# Mutating a nanobody against an XRE family regulator

The target is an XRE family transcriptional regulator from an Elusimicrobiota bacterium.

Target sequence: MDTLAGQVGKNIRRYRMARRLSQEQLSERVDIHYTFLGHIERGNRLPSLNTLCRLAQALRVPISAFLKGISQTVPHLDP

Starting nanobody, numbered sequentially along the chain: EVQLVESGGGLVQAGGSLRLSCVASGIISDSWIMAWYRQPPGNERDWVATIIVDKLYYADSVKGRFTVSRDNAKNTLYLQMNSLEPEDTATYYCWDVINRIWGQGTLVTVSS

A model of the two together, with the target as the first chain:
């Protein structure tokens, strides 16, 4: 959970749960497979900007909400 | 496949400036996290800077001297390097964090 992808995924999951949406429900709204959303939330994948924007719109938050706390993880962006 | 090509490296005297470019073959705006790394001769690759959308992050050793910018219309990421020191001598790489693609690198040599 100390990676950039982990922090982004944790933020997305928090807002999804606040809206009381399942991964299946949110992924359907943003036209991605629910397993891919699961990978994003667990920090295994980073979404494209387009996907990130669609998630923000569906969850009614600005993109910046998904970036909360990432400044502590930036030095850990290892390839 | 997406490719990244760095350019703008060269020989410069200490105190000088260079601007590096990283041109992407794909749509760079989808790559909303990009970074610059450098590899000094005989050493490991070190983090230099990261851009996340429009937020900029820098290693302590380059803060105040280096600036990252992006031109989405030209699919180009830039690294403006000012007040160069011999310790900045390295091969500089751009890194697409989203697609996990490295550029080929451009050599910067700073002479005293």
């Amino acid at each position: 959970m100390d990676t950039l992808a982990g922090q982004v995924g944790k933020n997305i999951r928090r807002y999804r749960m606040a809206r009381r949406l399942s991964q299946e429900q949110l992924s359907e709204r943003v036209d991605i497979h629910y397993t891919f959303l699961g990978h994003i939330e667990r920090g295994n994948r980073l979404p494209s900007l387009n996907t990130l924007c669609r998630l923000a719109q569906a969850l009614r938050v600005p993109i910046s909400a998904f970036l909360k706390g990432i400044s502590q993880t930036v030095p850990h962006l290892d390839p | 496949e997406v490719q990244l090509v760095e350019s703008g490296g060269g020989l410069v005297q200490a105190g000088g400036s260079l601007r590096l470019s990283c041109v992407a073959s794909g749509i760079i705006s989808d790559s909303w996290i990009m970074a610059w790394y450098r590899q000094p001769p005989g050493n490991e690759r070190d983090w230099v800077a990261t851009i996340i959308v429009d937020k900029l992050y820098y290693a302590d050793s380059v803060k105040g001297r280096f600036t990252v910018s992006r031109d989405n219309a030209k699919n180009t990421l830039y690294l403006q390097m000012n007040s160069l020191e011999p310790e900045d001598t390295a091969t500089y790489y751009c890194w697409d964090v989203i697609n996990r693609i490295w550029g080929q690198g451009t050599l910067v040599t700073v002479s005293s």

All structures and binding effects described here are computed predictions, not measurements.

## Design 1

In the binder, Ile33 of CDR1 rests against target Leu4 and Leu46, and Ile98 of CDR3 also meets Leu46. What do I33A and I98V do to predicted affinity?

They raise it, and this design becomes the current lead. Val98 keeps its contact, but Ala33 only grazes target Leu4, and binder Trp32 leaves target Ser48. These thinner contacts do not explain the gain.

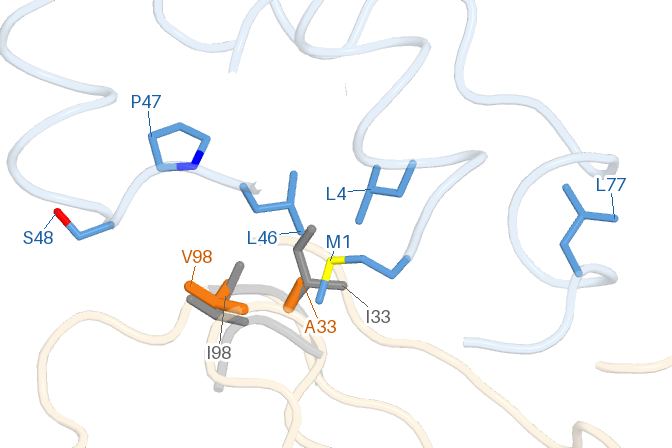
I33A and I98V (old side chains gray, new orange), with target residues including Leu4 and Leu46 in blue. Here and below, any dashes link polar atoms that lie close in one sampled model; a bond that most other predictions lack is treated as absent in the text.

## Design 2

Binder Asp30 meets target Ser48 and shares a backbone hydrogen bond with Leu49, while binder Tyr57 lies against target Pro75. In CDR3, Val97 brushes target Leu4 and Leu46, and Arg100 brushes target Asn44. Do D30L, Y57E, V97A and R100S bring a gain in affinity?

No, predicted affinity falls sharply. Leu30 and Ser100 make no lasting contact, though Glu57 retains target Pro75 and Ala97 reaches target Leu77. Putting a charge beside the nonpolar proline ring may contribute, but no mutation is isolated.

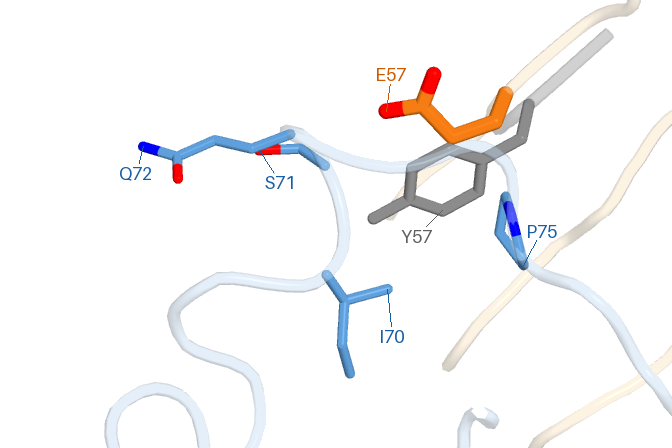
Y57E beside target Ile70, Ser71, Gln72 and Pro75.

## Design 3

Ile52 of CDR2 sits against target Leu4 and Leu67, and Trp95 of CDR3 against target Pro79. Do I52P and W95H weaken or strengthen binding?

They greatly weaken predicted binding, and the binder cannot be placed reliably. Proline may distort the CDR2 backbone, and histidine offers less nonpolar surface than tryptophan.

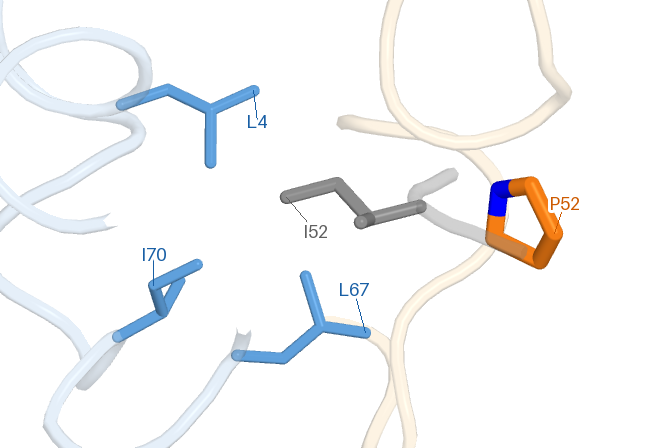
I52P overlaid on the earlier design's pose, near target Leu4, Leu67 and Ile70.

## Design 4

Trp32 of CDR1 nestles among target Leu46, Leu49, Leu52 and Leu67 and hydrogen-bonds to the Pro47 backbone. Binder Thr50 grazes target Pro75, while binder Trp95 and Val98 meet target Pro79 and Leu46, respectively. Does binding rise after W32Y, T50I, W95G and V98M?

No, it is predicted to fall steeply, with no dependable bound arrangement. Losing two large tryptophan rings is a plausible cause, though the four effects cannot be separated.

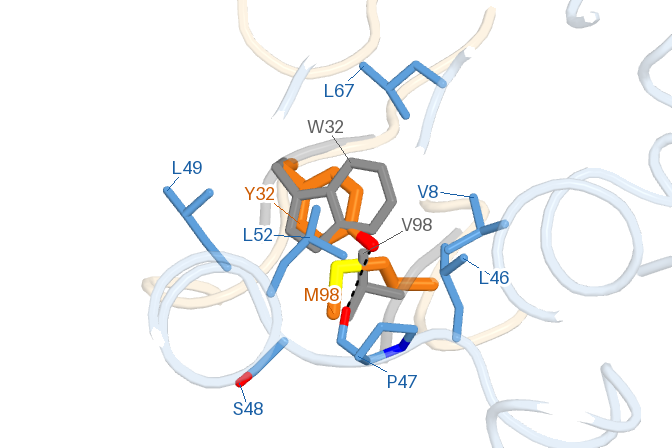
W32Y and V98M with target Leu46, Pro47, Leu49, Leu52 and Leu67.

## Design 5

Suppose W32L, Y57Q, Y58S and V97N are introduced. Binder Trp32 occupies the target's leucine cluster, Tyr57 meets target Pro75, Tyr58 has no stable partner, and Val97 skims target Leu4 and Leu46. Is binding predicted to drop?

Yes, by a wide margin. Leu32 keeps three leucines but loses target Leu67 and the Pro47 hydrogen bond, and binder Ile52 also loses Leu67. New contacts, including Asn97 with target Leu77, apparently cannot compensate. Leucine may be too small for position 32, and its side chain cannot donate a hydrogen bond.

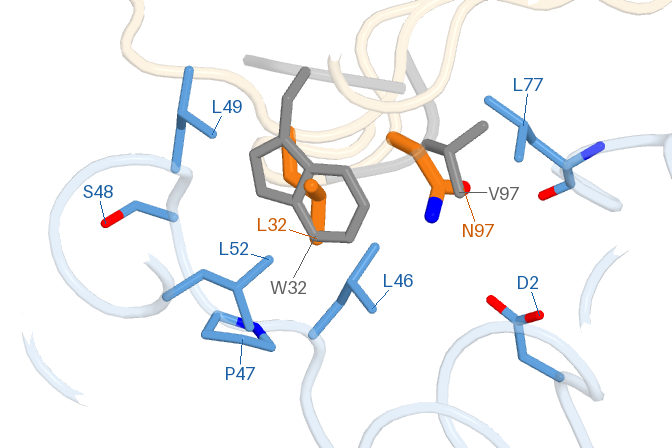
W32L and V97N with target Leu46, Leu49, Leu52 and Leu77.

## Design 6

Binder Arg100 makes only glancing contact with target Asn44. What does R100A do to affinity?

It lowers predicted affinity. Ala100 has no consistent target contact. So faint a lost contact hardly explains the decline, and arginine's charge or its influence on CDR3 may matter.

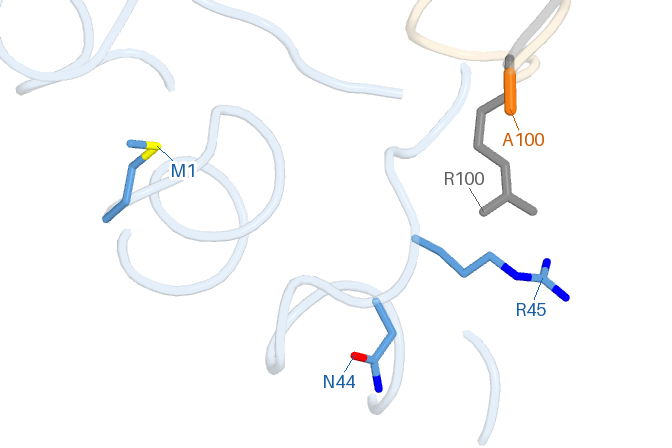
R100A near target Met1, Asn44 and Arg45.

## Design 7

Binder Ala33 just reaches target Leu4. Is A33E a gain-of-affinity mutation?

No, it severely reduces predicted affinity and leaves the binder's placement uncertain. Glutamate probably brings a charge among the target's leucines, where it would shed water without finding a polar partner.

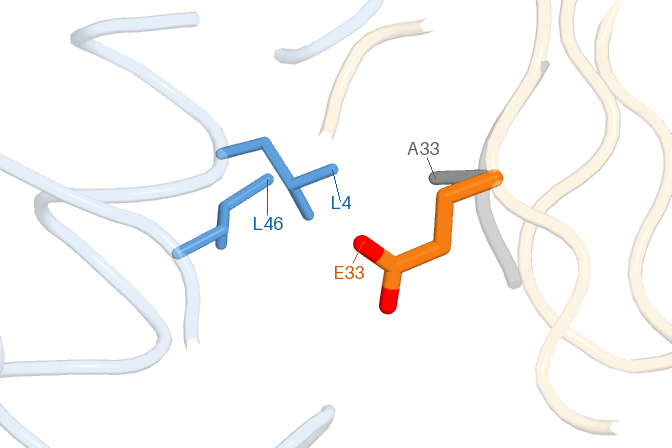
A33E overlaid on the earlier design's pose, beside target Leu4 and Leu46.

## Design 8

Val53 of CDR2 lightly touches target Leu67. Does V53F weaken or strengthen binding?

It greatly strengthens predicted binding and joins the current lead. Phe53 presses against target Leu49, Leu52, Ile63 and Leu67. Its ring seems to fill a hydrophobic space among these helical residues, next to binder Trp32, that valine is too short to reach.

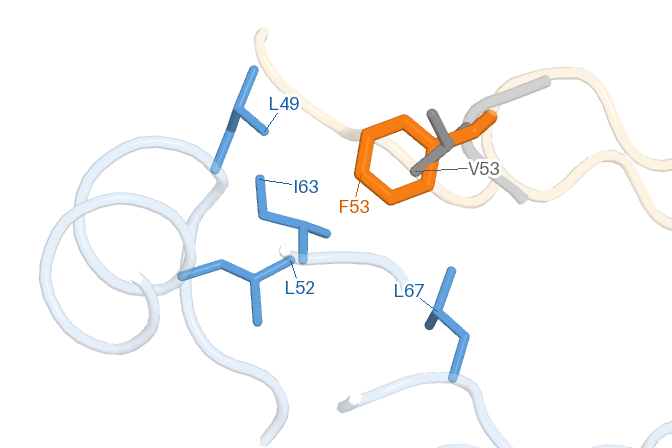
V53F among target Leu49, Leu52, Ile63 and Leu67.

## Design 9

Binder Phe53 now covers that patch, and Tyr57 lies along target Ser71, Gln72 and Pro75. Binder Ile28 and Asp54 have no regular partners. Does binding rise after I28N, F53I, D54T and Y57K?

No, computed binding falls heavily. Ile53 only skims target Ile63 and Leu67, and Lys57 trades packing for a hydrogen bond to the target's Ile70 backbone. Binder Trp47 and Thr50 lose contacts too. Removing the two aromatic rings is the likeliest cost.

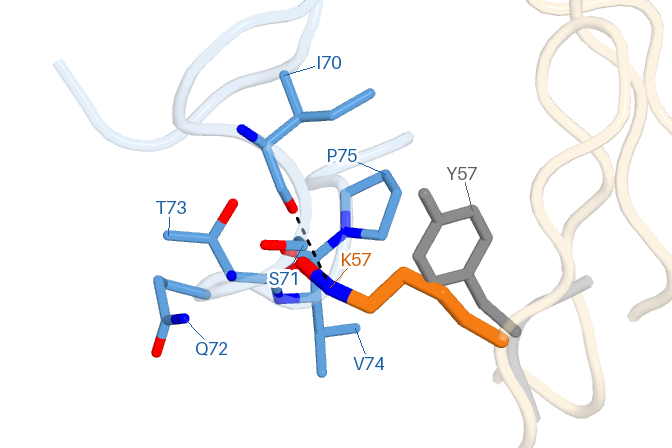
Y57K along target residues Ile70 to Pro75.

## Design 10

Assume D30M, T50Y, V98I and R100N are made. Thr50 of CDR2 fits against target Pro75 and Leu77. Binder Asp30 and Val98 brush the target's Leu46 to Leu49 stretch, and binder Arg100 brushes target Pro79. Is binding predicted to drop?

Yes, steeply, and no convincing complex emerges. Tyrosine may be too bulky for the space threonine occupies, but there are no reliable contacts to confirm this.

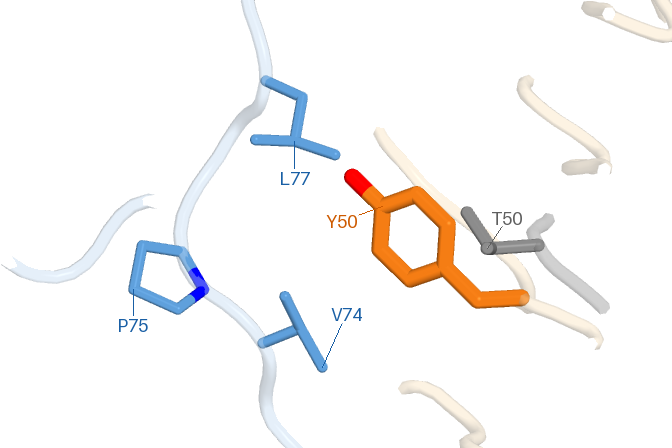
T50Y beside target Val74, Pro75 and Leu77.

## Design 11

Binder Ile52 and Val97 meet target Leu4 and Leu77, respectively. Binder Tyr57 lines target Ser71, Gln72 and Pro75, and its neighbor Tyr58 grazes target Thr73. What do I52R, Y57V, Y58F and V97E do to affinity?

They lower predicted affinity drastically, leaving no trustworthy binding geometry. Two charges arrive at positions that face leucines, which probably disrupts nonpolar packing, and losing the ring at 57 may add to the damage.

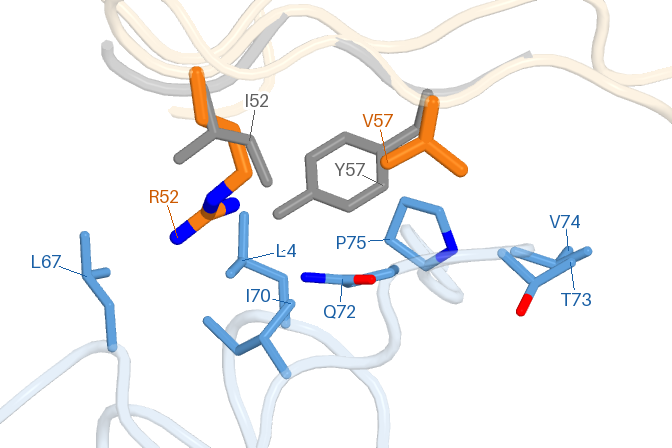
I52R and Y57V overlaid on the earlier design's pose, near target Leu4, Leu67, Ile70 and Pro75.

## Design 12

Binder Trp32 holds the target's leucine cluster and Pro47 backbone, while binder Ile52 meets target Leu4. Do W32F and I52V improve affinity?

No, predicted affinity is much reduced. Phe32 gains target Ser48 but loses Leu67 and the hydrogen bond. Val52 keeps target Leu4 and adds Leu67, while binder Thr50 loses target Leu77. An aromatic ring alone seems insufficient at 32, although I52V may share the blame.

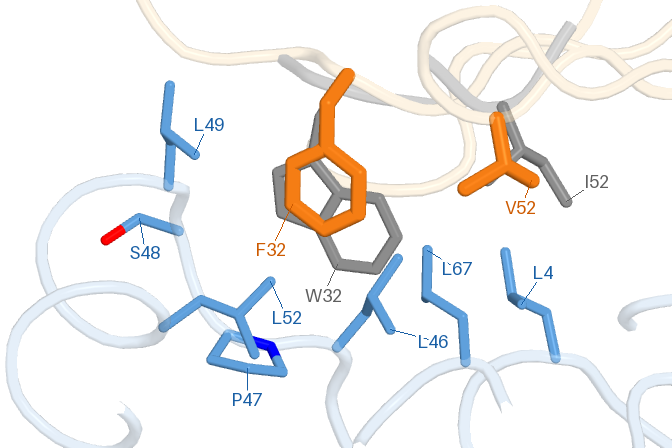
W32F and I52V with target Leu4, Leu46, Pro47, Leu49, Leu52 and Leu67.

## Design 13

Binder Trp32 sits in the same cluster, and binder Tyr57 against target Ser71, Gln72 and Pro75. Do W32G and Y57H weaken or strengthen binding?

They weaken it severely in the prediction, which settles on no clear pose. Glycine has no side chain, so it presumably leaves much of the leucine cluster uncovered. Histidine's share is unknown.

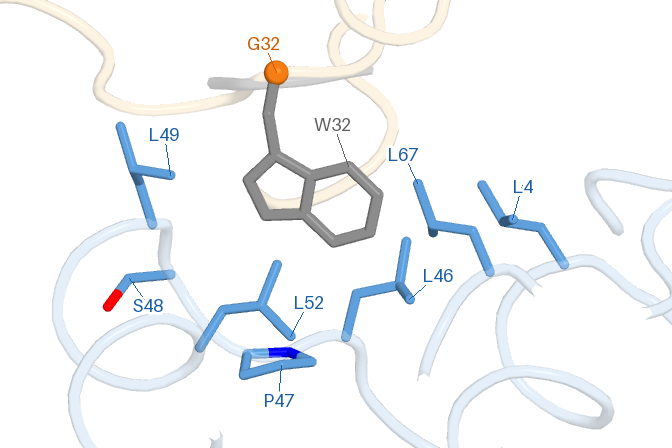
W32G overlaid on the earlier design's pose, with target Leu46, Pro47, Leu49, Leu52 and Leu67.

## Design 14

In the binder, Asp30 skims target Ser48 and Leu49, Ala33 grazes target Leu4, Lys55 has no lasting contact, and Val97 rests on target Leu77. Does binding rise after D30L, A33V, K55L and V97G?

Yes, predicted binding rises, and all four mutations pass into the current lead. Val33 fits against target Leu4 and Leu46, Leu55 brushes target Ser71, and Gly97 brushes target Leu46. Leu30 has no firm partner, and binder Trp47 and Tyr57 each give up a contact. Fuller packing at 33 could help, but Design 1 improved while losing such packing, so the cause remains open.

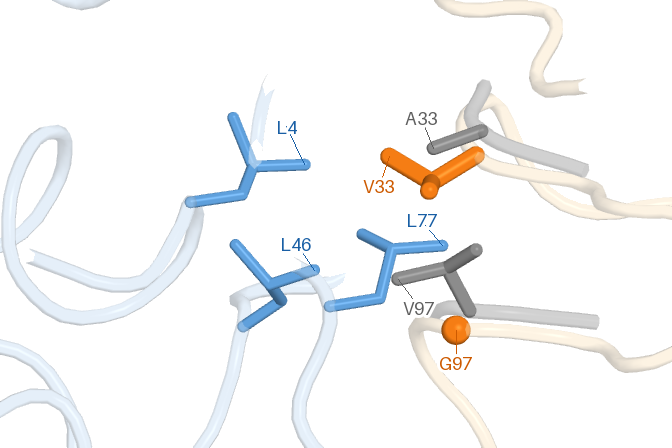
A33V and V97G with target Leu4, Leu46 and Leu77.

## Design 15

Suppose T50R, F53L, L55F and R100Q are introduced. In the binder, Thr50 meets target Leu77, Phe53 fills the helical patch, and Leu55 grazes target Ser71. Binder Arg100 now hydrogen-bonds to the target's Asp78 backbone and leans on Pro79. Is binding predicted to drop?

Yes, it is, and the binder shifts position. Arg50 hydrogen-bonds to target Thr73, but Leu53 merely brushes target Leu49 and Leu67. Phe55 has no steady partner, and Gln100 only skims target Asn44 and Arg45. Looser packing at 53 and a weaker hold on the target's tail may both count.

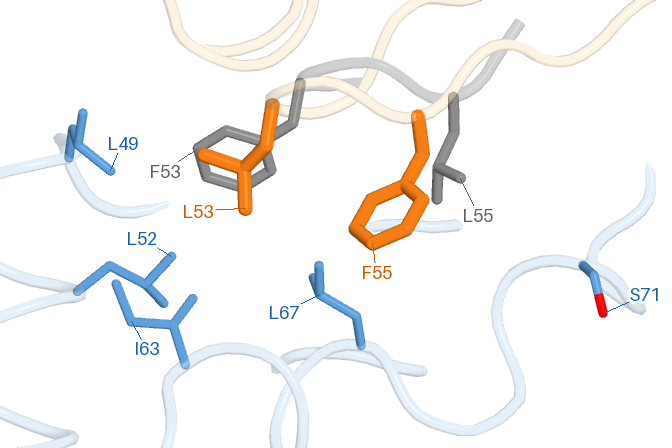
F53L and L55F with target Leu49, Leu52, Ile63, Leu67 and Ser71.

## Design 16

Binder Phe53 contacts target Leu49, Leu52, Ile63 and Leu67. Binder Tyr57 hydrogen-bonds to the target's Ile70 backbone and lies across Thr73, Val74 and Pro75. What do F53I and Y57R do to affinity?

They lower predicted affinity sharply. Ile53 retains only a light touch on target Leu67, and Arg57 hydrogen-bonds to the backbone of target Ile70 and Thr73. Binder Tyr37 gains a bond to the target's Leu77 backbone, yet the added hydrogen bonds apparently cannot replace the lost ring packing.

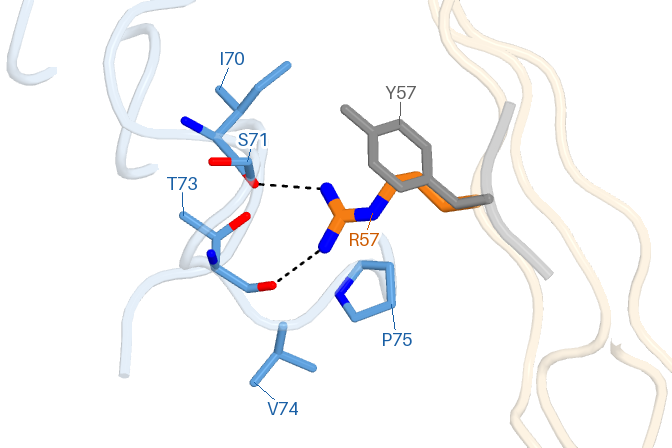
Y57R beside target Ile70, Ser71, Thr73, Val74 and Pro75.

## Design 17

Binder Tyr57 both bonds to the target's Ile70 backbone and covers Thr73 to Pro75. Is Y57F a gain-of-affinity mutation?

No, predicted affinity is essentially unchanged, and the current lead stays. Phe57 loses the hydrogen bond but sits against target Ile70, Ser71 and Pro75, suggesting that the hydroxyl is dispensable while the ring remains.

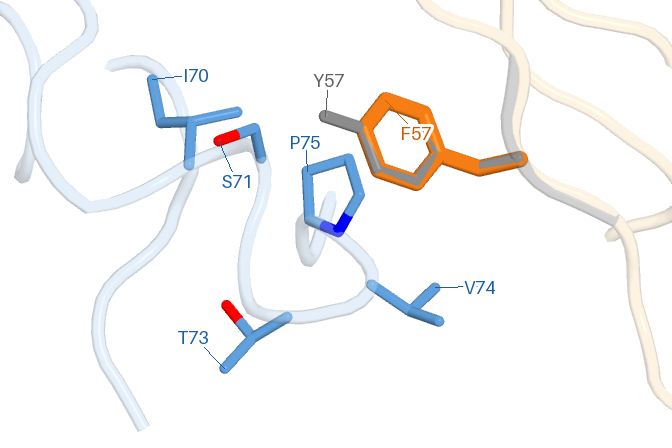
Y57F beside target Ile70, Ser71, Thr73, Val74 and Pro75.

## What this target wants from a binder

Design 14 is the best overall, with far stronger predicted binding than the start. It carries D30L, I33V, V53F, K55L, V97G and I98V.

Final sequence: EVQLVESGGGLVQAGGSLRLSCVASGIISLSWVMAWYRQPPGNERDWVATIIFDLLYYADSVKGRFTVSRDNAKNTLYLQMNSLEPEDTATYYCWDGVNRIWGQGTLVTVSS

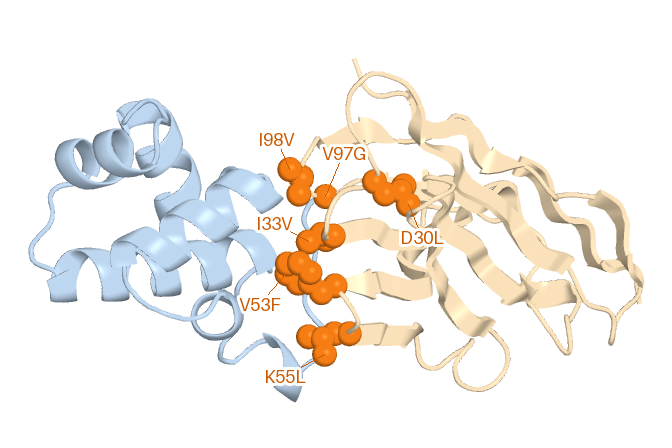
The final complex, with the target pale blue, the binder pale orange and side chains that differ from the start as orange spheres.

The predictions favor two large aromatics on the target's leucine-rich face: tryptophan at binder position 32, which also bonds to the target's Pro47 backbone, and phenylalanine at 53, the only mutation to give a large gain alone. Nonpolar binder residues Val33 and Ile52 cover neighboring target Leu4.

Along the target's tail, they favor tyrosine or phenylalanine at binder position 57 and arginine at 100. Binder Trp47 and Thr50 meet target Val74 and Leu77, respectively, while binder Tyr37, Trp95 and Trp102 surround target Pro79.

The predictions argue against glutamate at 33 and alanine at 100. With less certainty, because the mutations came in groups, they also disfavor smaller residues at 32, 53 or 95, proline or arginine at 52, bulkier residues at 50, and charged residues at 57.